Target, the minor tail protein gp31 C-terminal domain-containing protein from Paracoccaceae (possibly a single domain; residues unprefixed): MPISQTTITGSVKTPGNLDAAITGITFTLTKSDYEAGEIIAKNTVNGAVIEADGDFSVTLWPNDKGMNGDSKYKMKFTFGDGSTVDLAEIYVKHSDTPKTIEDVALETKLAGALKGYTAVVLTQAEYDALATKSPTTAYILKGV

Starting antibody Fv (heavy chain H:, light chain L:, each numbered sequentially): VH: QVQLQESGPGLVAPSQSLSITCTVSGFSLTDYSVNWVRQPPGKGLEWLGMINSGGKTSYNSALKSRLSISKDNSKSQVFLKMNSLHTDDTARYYCARQKAFIMIYWGQGTTVTVSS VL: DIVLTQSPASLSASVGETVTITCRASGNVAGLLAWYQQKQGKSPQLLVYYAASLKDGVPSRFSGSGSGTQYSLKINSLQPDDFGSYYCQHSYEYPYTFGGGTKLEIK

All structures and binding effects described here were computed, and none was measured.

## Step 1

H:Y32M/K56R altered CDR-H1 and CDR-H2, where H:Tyr32 had grazed Gln124 and H:Lys56 had grazed Glu51. The variant's predicted association with the target was strongly disfavored relative to the template, the best design so far. No reliable pose emerged, which the loss of such faint contacts did not explain.

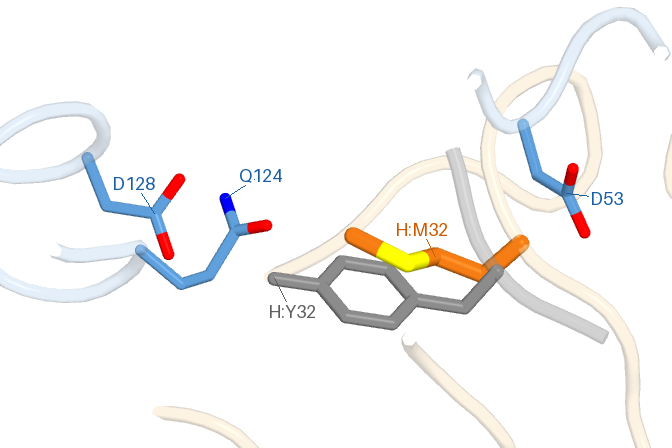
H:Y32M near target Asp53, Gln124 and Asp128, with the old side chain gray, the new one orange and target residues blue. Dashes in these pictures mark polar contacts in a single prediction; the discussion ignores those that don't recur across predictions.

## Step 2

In H:S53Y/L:A30I, the CDR-H2 serine had packed against Asp53 and hydrogen-bonded to its backbone, while the CDR-L1 alanine had brushed Thr7 and Pro98. The pair greatly weakened predicted binding. The complex could not be modelled with confidence, possibly because tyrosine was too bulky beside the Asp53 loop.

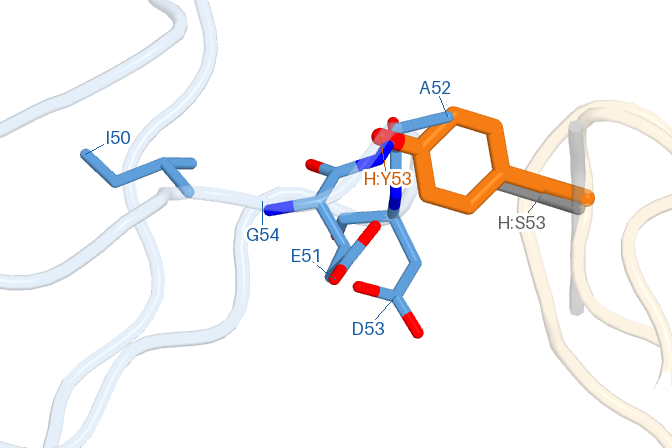
H:S53Y, overlaid on the earlier design's pose, near target Ile50 through Gly54.

## Step 3

L:A30G/S53N removed the methyl group near Thr7 and Pro98 and replaced a CDR-L2 serine that had no persistent target contact. Relative to the template, it was predicted to bind much worse. Its placement was uncertain; glycine may have loosened CDR-L1, but the contacts offered little explanation.

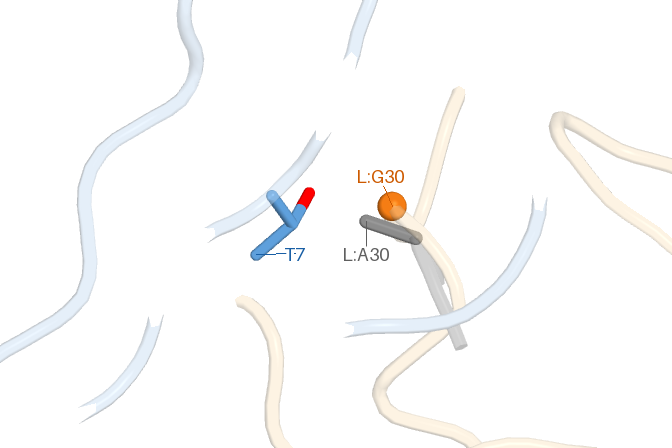
L:A30G beside target Thr7.

## Step 4

H:Y32S/L:Y50T replaced two aromatic residues. H:Tyr32 had lain at the edge of Gln124, whereas L:Tyr50 in CDR-L2 had hydrogen-bonded to Thr9 and packed against Thr9 and Pro98. The computed effect was a large reduction in binding, with no dependable pose. Threonine was probably too short to reproduce the ring's contacts.

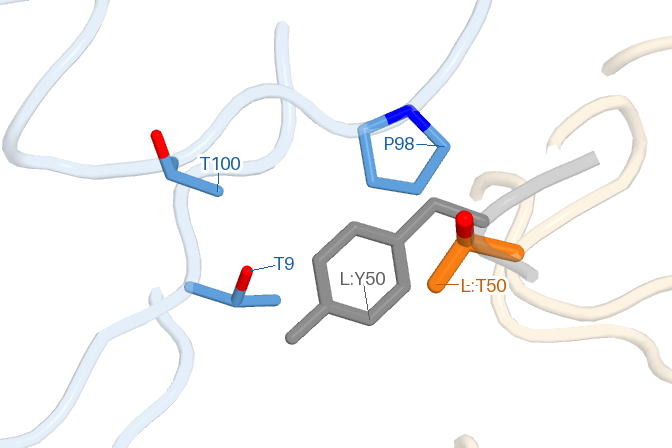
L:Y50T near target Thr9, Pro98 and Thr100.

## Step 5

H:N52Y/A100K/L:G31M enlarged three residues. H:Asn52 had skimmed Glu51, H:Ala100 in CDR-H3 had made a backbone hydrogen bond to Asp55, and L:Gly31 had skimmed Pro98. The combination was expected to lower affinity sharply. No convincing complex formed in the model, and any of the larger side chains could have caused crowding.

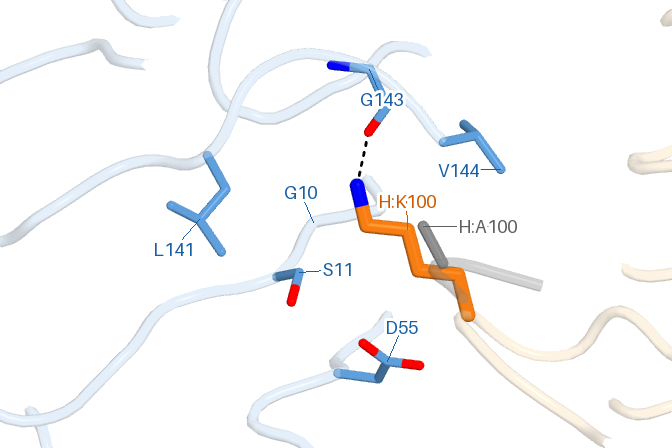
H:A100K near target Gly10, Ser11, Asp55 and Leu141.

## Step 6

H:A100K/L:A51T changed the alanine whose backbone bonded to Asp55 and a CDR-L2 alanine that rested against Thr97. This sequence was predicted to bind far more tightly and became the template.

H:Lys100 kept the backbone bond and packed against Gly10, Ser11 and Val144. It also formed a salt bridge with Glu102 and hydrogen bonds to the backbones of Leu141 and Gly143, a setting well suited to an ammonium group on a long stem. L:Thr51 still touched Thr97. Elsewhere, H:Asp31 met Gln124, H:Arg97 bonded to the Val144 backbone and H:Lys99 to Ser11, while L:Tyr49 left Val144.

The lysine seemed the likelier contributor, although it was not tested alone. By inference, the previous step's loss arose from H:N52Y, L:G31M or the absence of L:A51T.

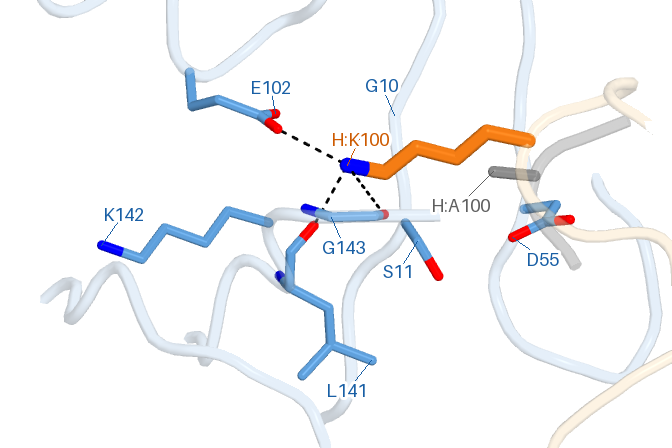
H:A100K among target Ser11, Asp55, Glu102, Leu141 and Gly143.

## Step 7

H:Y32R/K100R/L:L32T altered the tyrosine bordering Asp53, Gln124 and Val144, the lysine paired with Glu102, and a CDR-L1 leucine packed on Pro98. Modelled association was heavily disfavored relative to the template, and the pose was unresolved. Arginine preserved the charge at H:100, but its broad, flat tip may have fitted poorly; the other substitutions could equally have been responsible.

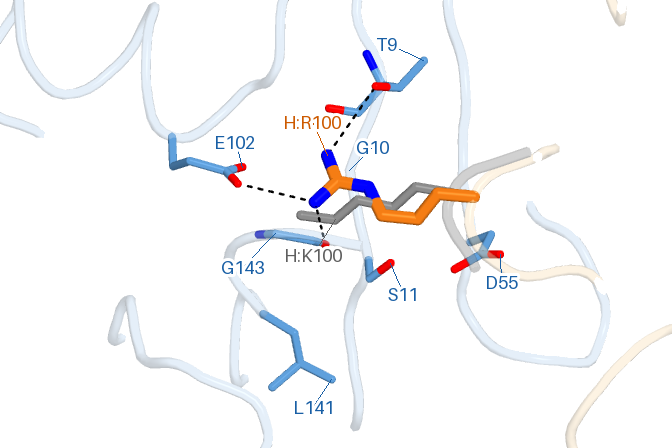
H:K100R near target Asp55, Glu102, Leu141 and Gly143.

## Step 8

H:S33R/G54Q/L:T51D replaced heavy-chain residues lightly touching Asp53 and Ala52, respectively, and the threonine against Thr97. The substitutions severely weakened predicted binding, leaving no trustworthy pose. Arginine might have complemented Asp53, but two longer side chains may have crowded that loop, and aspartate placed a charge near Asp96.

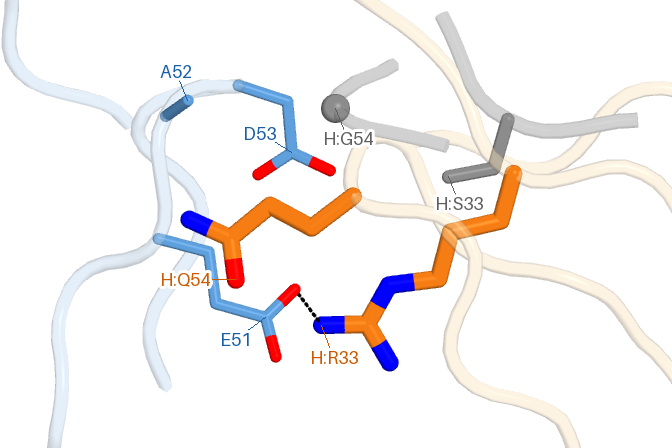
H:S33R/G54Q beside target Glu51, Ala52 and Asp53.

## Step 9

H:S53A/K99R/L:A30F involved three loops. H:Ser53 had packed on Asp53 and bonded to its backbone. H:Lys99 had salt-bridged Asp55, bonded to Ser11 and packed on Asp55 and Val144, and the L:Ala30 backbone had bonded to Thr7. Relative to the template, the variant was predicted to bind better, and it was carried forward.

H:Ala53 packed against Ala52 and Asp53. H:Arg99 retained the salt bridge and the Val144 contact while hydrogen-bonding to Gln124 instead of Ser11, and H:Tyr32 settled against Gln124. L:Phe30 kept the backbone bond and reached Thr59. Added packing plausibly helped, though the individual contributions were not separated.

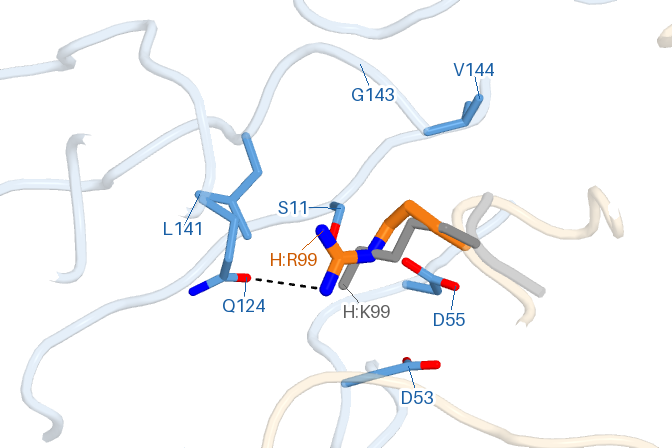
H:K99R near target Ser11, Asp55, Gln124 and Val144.

## Step 10

H:Y32R/L:L32F/T51R changed residues that had packed on Gln124, Pro98 and Thr97, respectively. The predicted effect was a steep fall in binding, and no credible arrangement was found. The larger light-chain residues may have overfilled the space around Thr97 and Pro98, although H:Y32R had also accompanied an earlier loss.

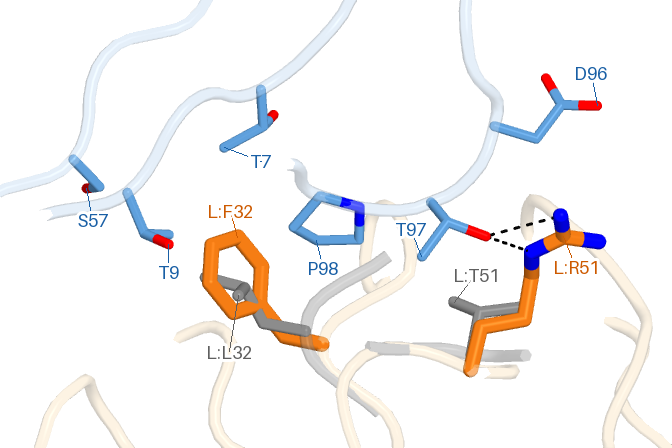
L:L32F/T51R near target Thr7, Thr9, Thr97 and Pro98.

## Step 11

H:Y32R/L:F30G/Y50P removed three rings, which had lain against Gln124, Thr59, and Thr9 and Pro98, respectively. Affinity was expected to drop substantially. The model gave no firm pose, perhaps because much packing surface was lost and proline could not donate the hydrogen bond to Thr9.

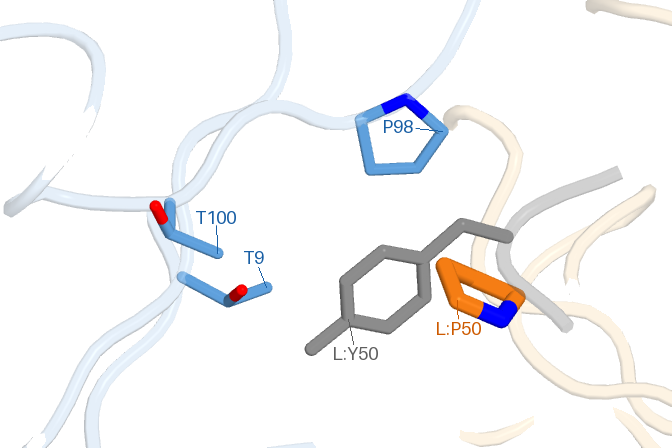
L:Y50P near target Thr9, Pro98 and Thr100.

## Step 12

H:N52D/I104Y/L:T51S altered an asparagine just reaching Glu51 and Ala52, a CDR-H3 isoleucine packed on Val144, and the threonine on Thr97. This sequence was predicted to bind far more loosely, without a well-defined pose. Aspartate may have been repelled by Glu51 and Asp53, or tyrosine may have disturbed the packing around Val144.

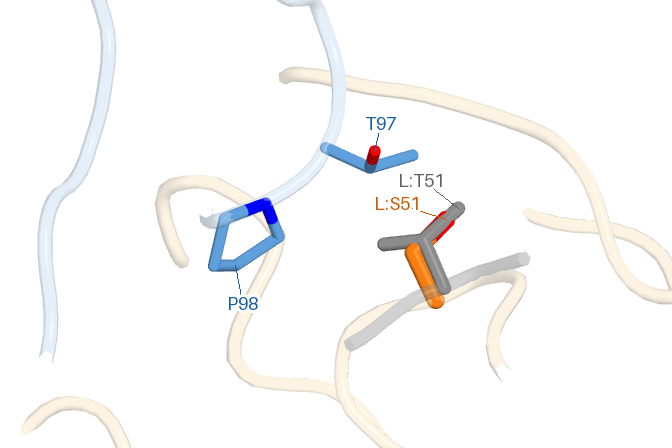
L:T51S beside target Thr97 and Pro98.

## Step 13

H:N52S/L:Y92K/Y94L changed the same asparagine near Glu51 and Ala52, together with two CDR-L3 tyrosines that lacked lasting target contacts. Predicted association was favored over the template, which this variant replaced.

H:Ser52 only brushed Ile50, Glu51 and Asp53, and neither new light-chain residue engaged the target steadily. Nearby, however, H:Ser33 and H:Ala53 gained backbone hydrogen bonds to Asp53, and H:Met50 packed on Ile50. A small, neutral residue may have let the loops approach more closely, consistent with the losses in variants carrying tyrosine or aspartate there. Indirect CDR-L3 effects remained possible.

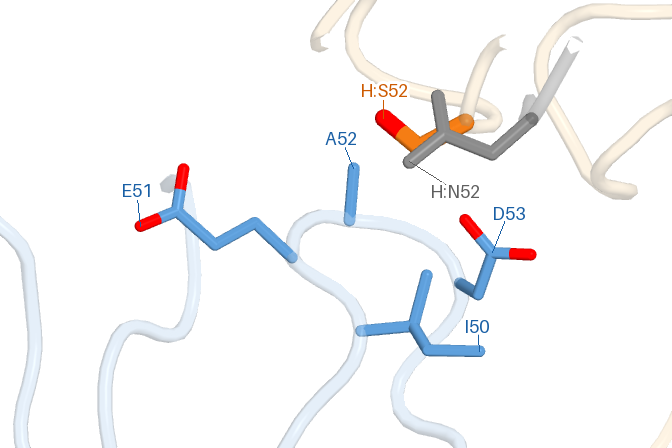
H:N52S beside target Ile50, Glu51, Ala52 and Asp53.

## Step 14

H:S52R/L:L32A/Y50N replaced the serine beside the Glu51 loop, the leucine on Thr7 and Pro98, and the tyrosine on Thr9 and Pro98. The set markedly weakened computed binding, and the binder could not be placed reliably. Both light-chain substitutions probably reduced packing on Pro98, while arginine restored bulk at H:52.

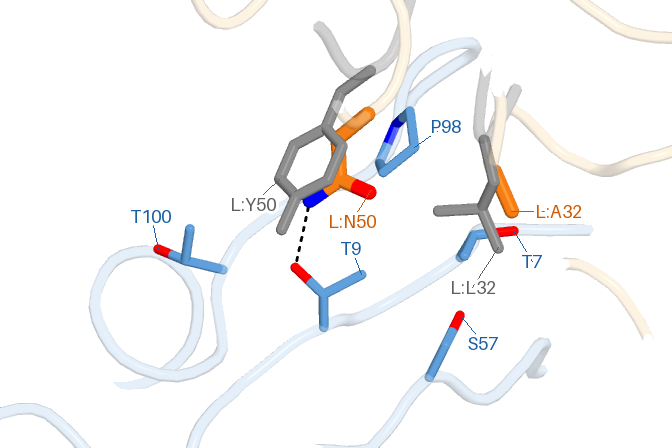
L:L32A/Y50N near target Thr7, Thr9 and Pro98.

## Step 15

In H:S33D/L:Y50Q/Y96F, the serine had hydrogen-bonded to Asp53, L:Tyr50 had engaged Thr9 and Pro98, and L:Tyr96 in CDR-L3 had grazed Ile50. Relative to the template, much worse binding was predicted, with no secure pose. Aspartate likely faced repulsion from Asp53, and glutamine, though able to hydrogen-bond, offered no ring to Pro98.

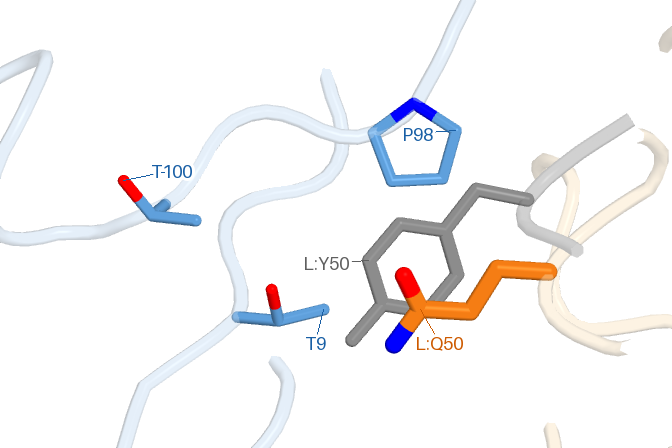
L:Y50Q near target Thr9, Pro98 and Thr100.

## Step 16

H:Y32F/F101Y/I102A altered the tyrosine bordering Asp53, Gln124 and Val144, and two CDR-H3 residues. H:Phe101 had packed against Thr9, Ile50, Asp55, Phe56 and Ser57, and H:Ile102 against Val144. The modelled effect was a large loss of binding, and the pose became uncertain. An added hydroxyl may have suited the enclosed H:101 site poorly, while alanine offered Val144 less surface.

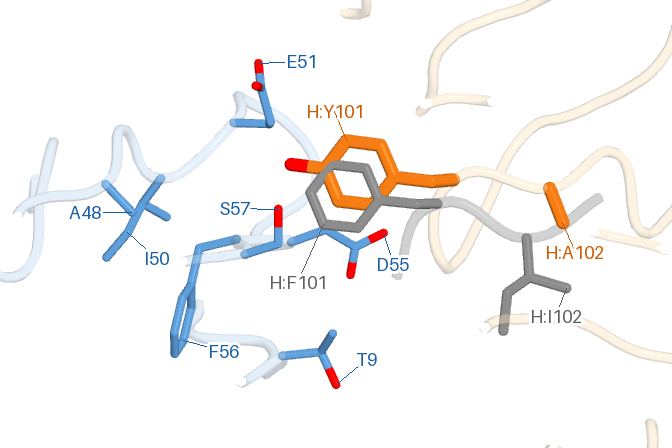
H:F101Y/I102A with target Thr9, Ile50, Asp55, Phe56 and Ser57.

## Step 17

H:F101I/L:Y50H/T51V changed that same phenylalanine, the tyrosine on Thr9 and Pro98, and the threonine on Thr97. It was expected to lower affinity, though less drastically than the other losses.

L:His50 preserved the tyrosine's hydrogen bond and packing, suggesting that a polar aromatic ring suited this position, and L:Val51 still touched Thr97. H:Ile101 retained only Phe56, however, and L:Leu32 lost Pro98. Isoleucine's poorer coverage of the target strands was a likely cause.

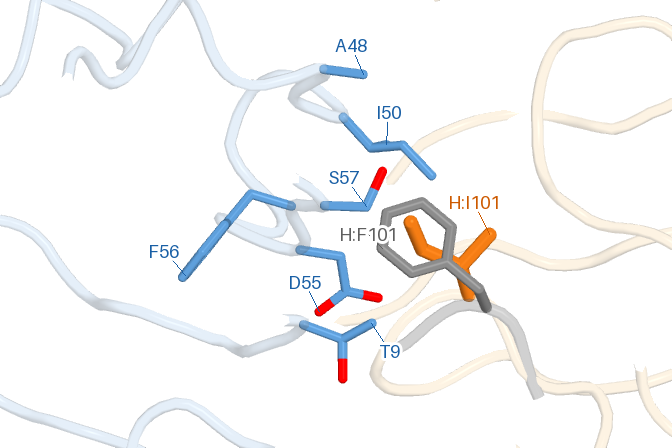
H:F101I near target Thr9, Ile50, Asp55, Phe56 and Ser57.

## Final design and target preferences

The best design came from step 13 and carried H:N52S/S53A/K99R/A100K and L:A30F/A51T/Y92K/Y94L. It was predicted to bind far better than the starting antibody, through a confidently modelled interface.

Final sequence: VH: QVQLQESGPGLVAPSQSLSITCTVSGFSLTDYSVNWVRQPPGKGLEWLGMISAGGKTSYNSALKSRLSISKDNSKSQVFLKMNSLHTDDTARYYCARQRKFIMIYWGQGTTVTVSS VL: DIVLTQSPASLSASVGETVTITCRASGNVFGLLAWYQQKQGKSPQLLVYYTASLKDGVPSRFSGSGSGTQYSLKINSLQPDDFGSYYCQHSKELPYTFGGGTKLEIK

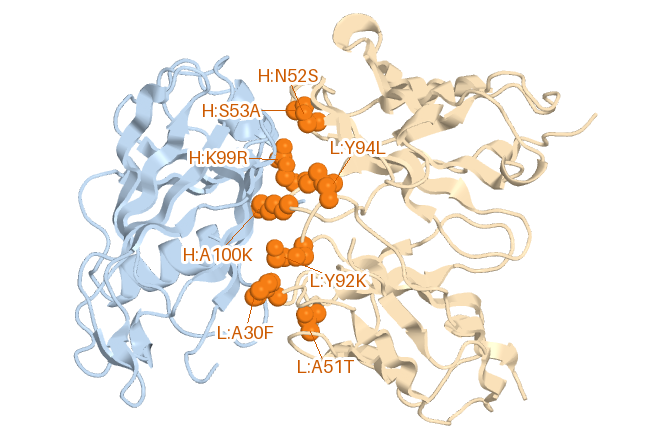
The final complex, with the target pale blue, the binder pale orange and side chains differing from the start as orange spheres.

The predictions favored a CDR-H3 combining positive charge with hydrophobic packing: H:Arg99 against Asp55, H:Lys100 reaching Glu102 and the target's C-terminal backbone, H:Phe101 across the strands, and H:Ile102 and H:Ile104 on Val144. Around Asp53, they favored small, uncharged residues at H:33, H:52 and H:53. On the light chain, they favored a hydrogen-bonding ring at L:50 for Thr9 and Pro98, supported by L:Phe30 on Thr59, L:Leu32 on Pro98 and a compact residue at L:51 on Thr97.

They disfavored variants with bulk or negative charge beside the Glu51–Asp53 loop, a nonaromatic residue at L:50, or replacements of H:Phe101. Every variant lacking H:Tyr32 also fared poorly, despite its modest contacts. Because substitutions were always made in groups, these position-specific preferences remained inferences.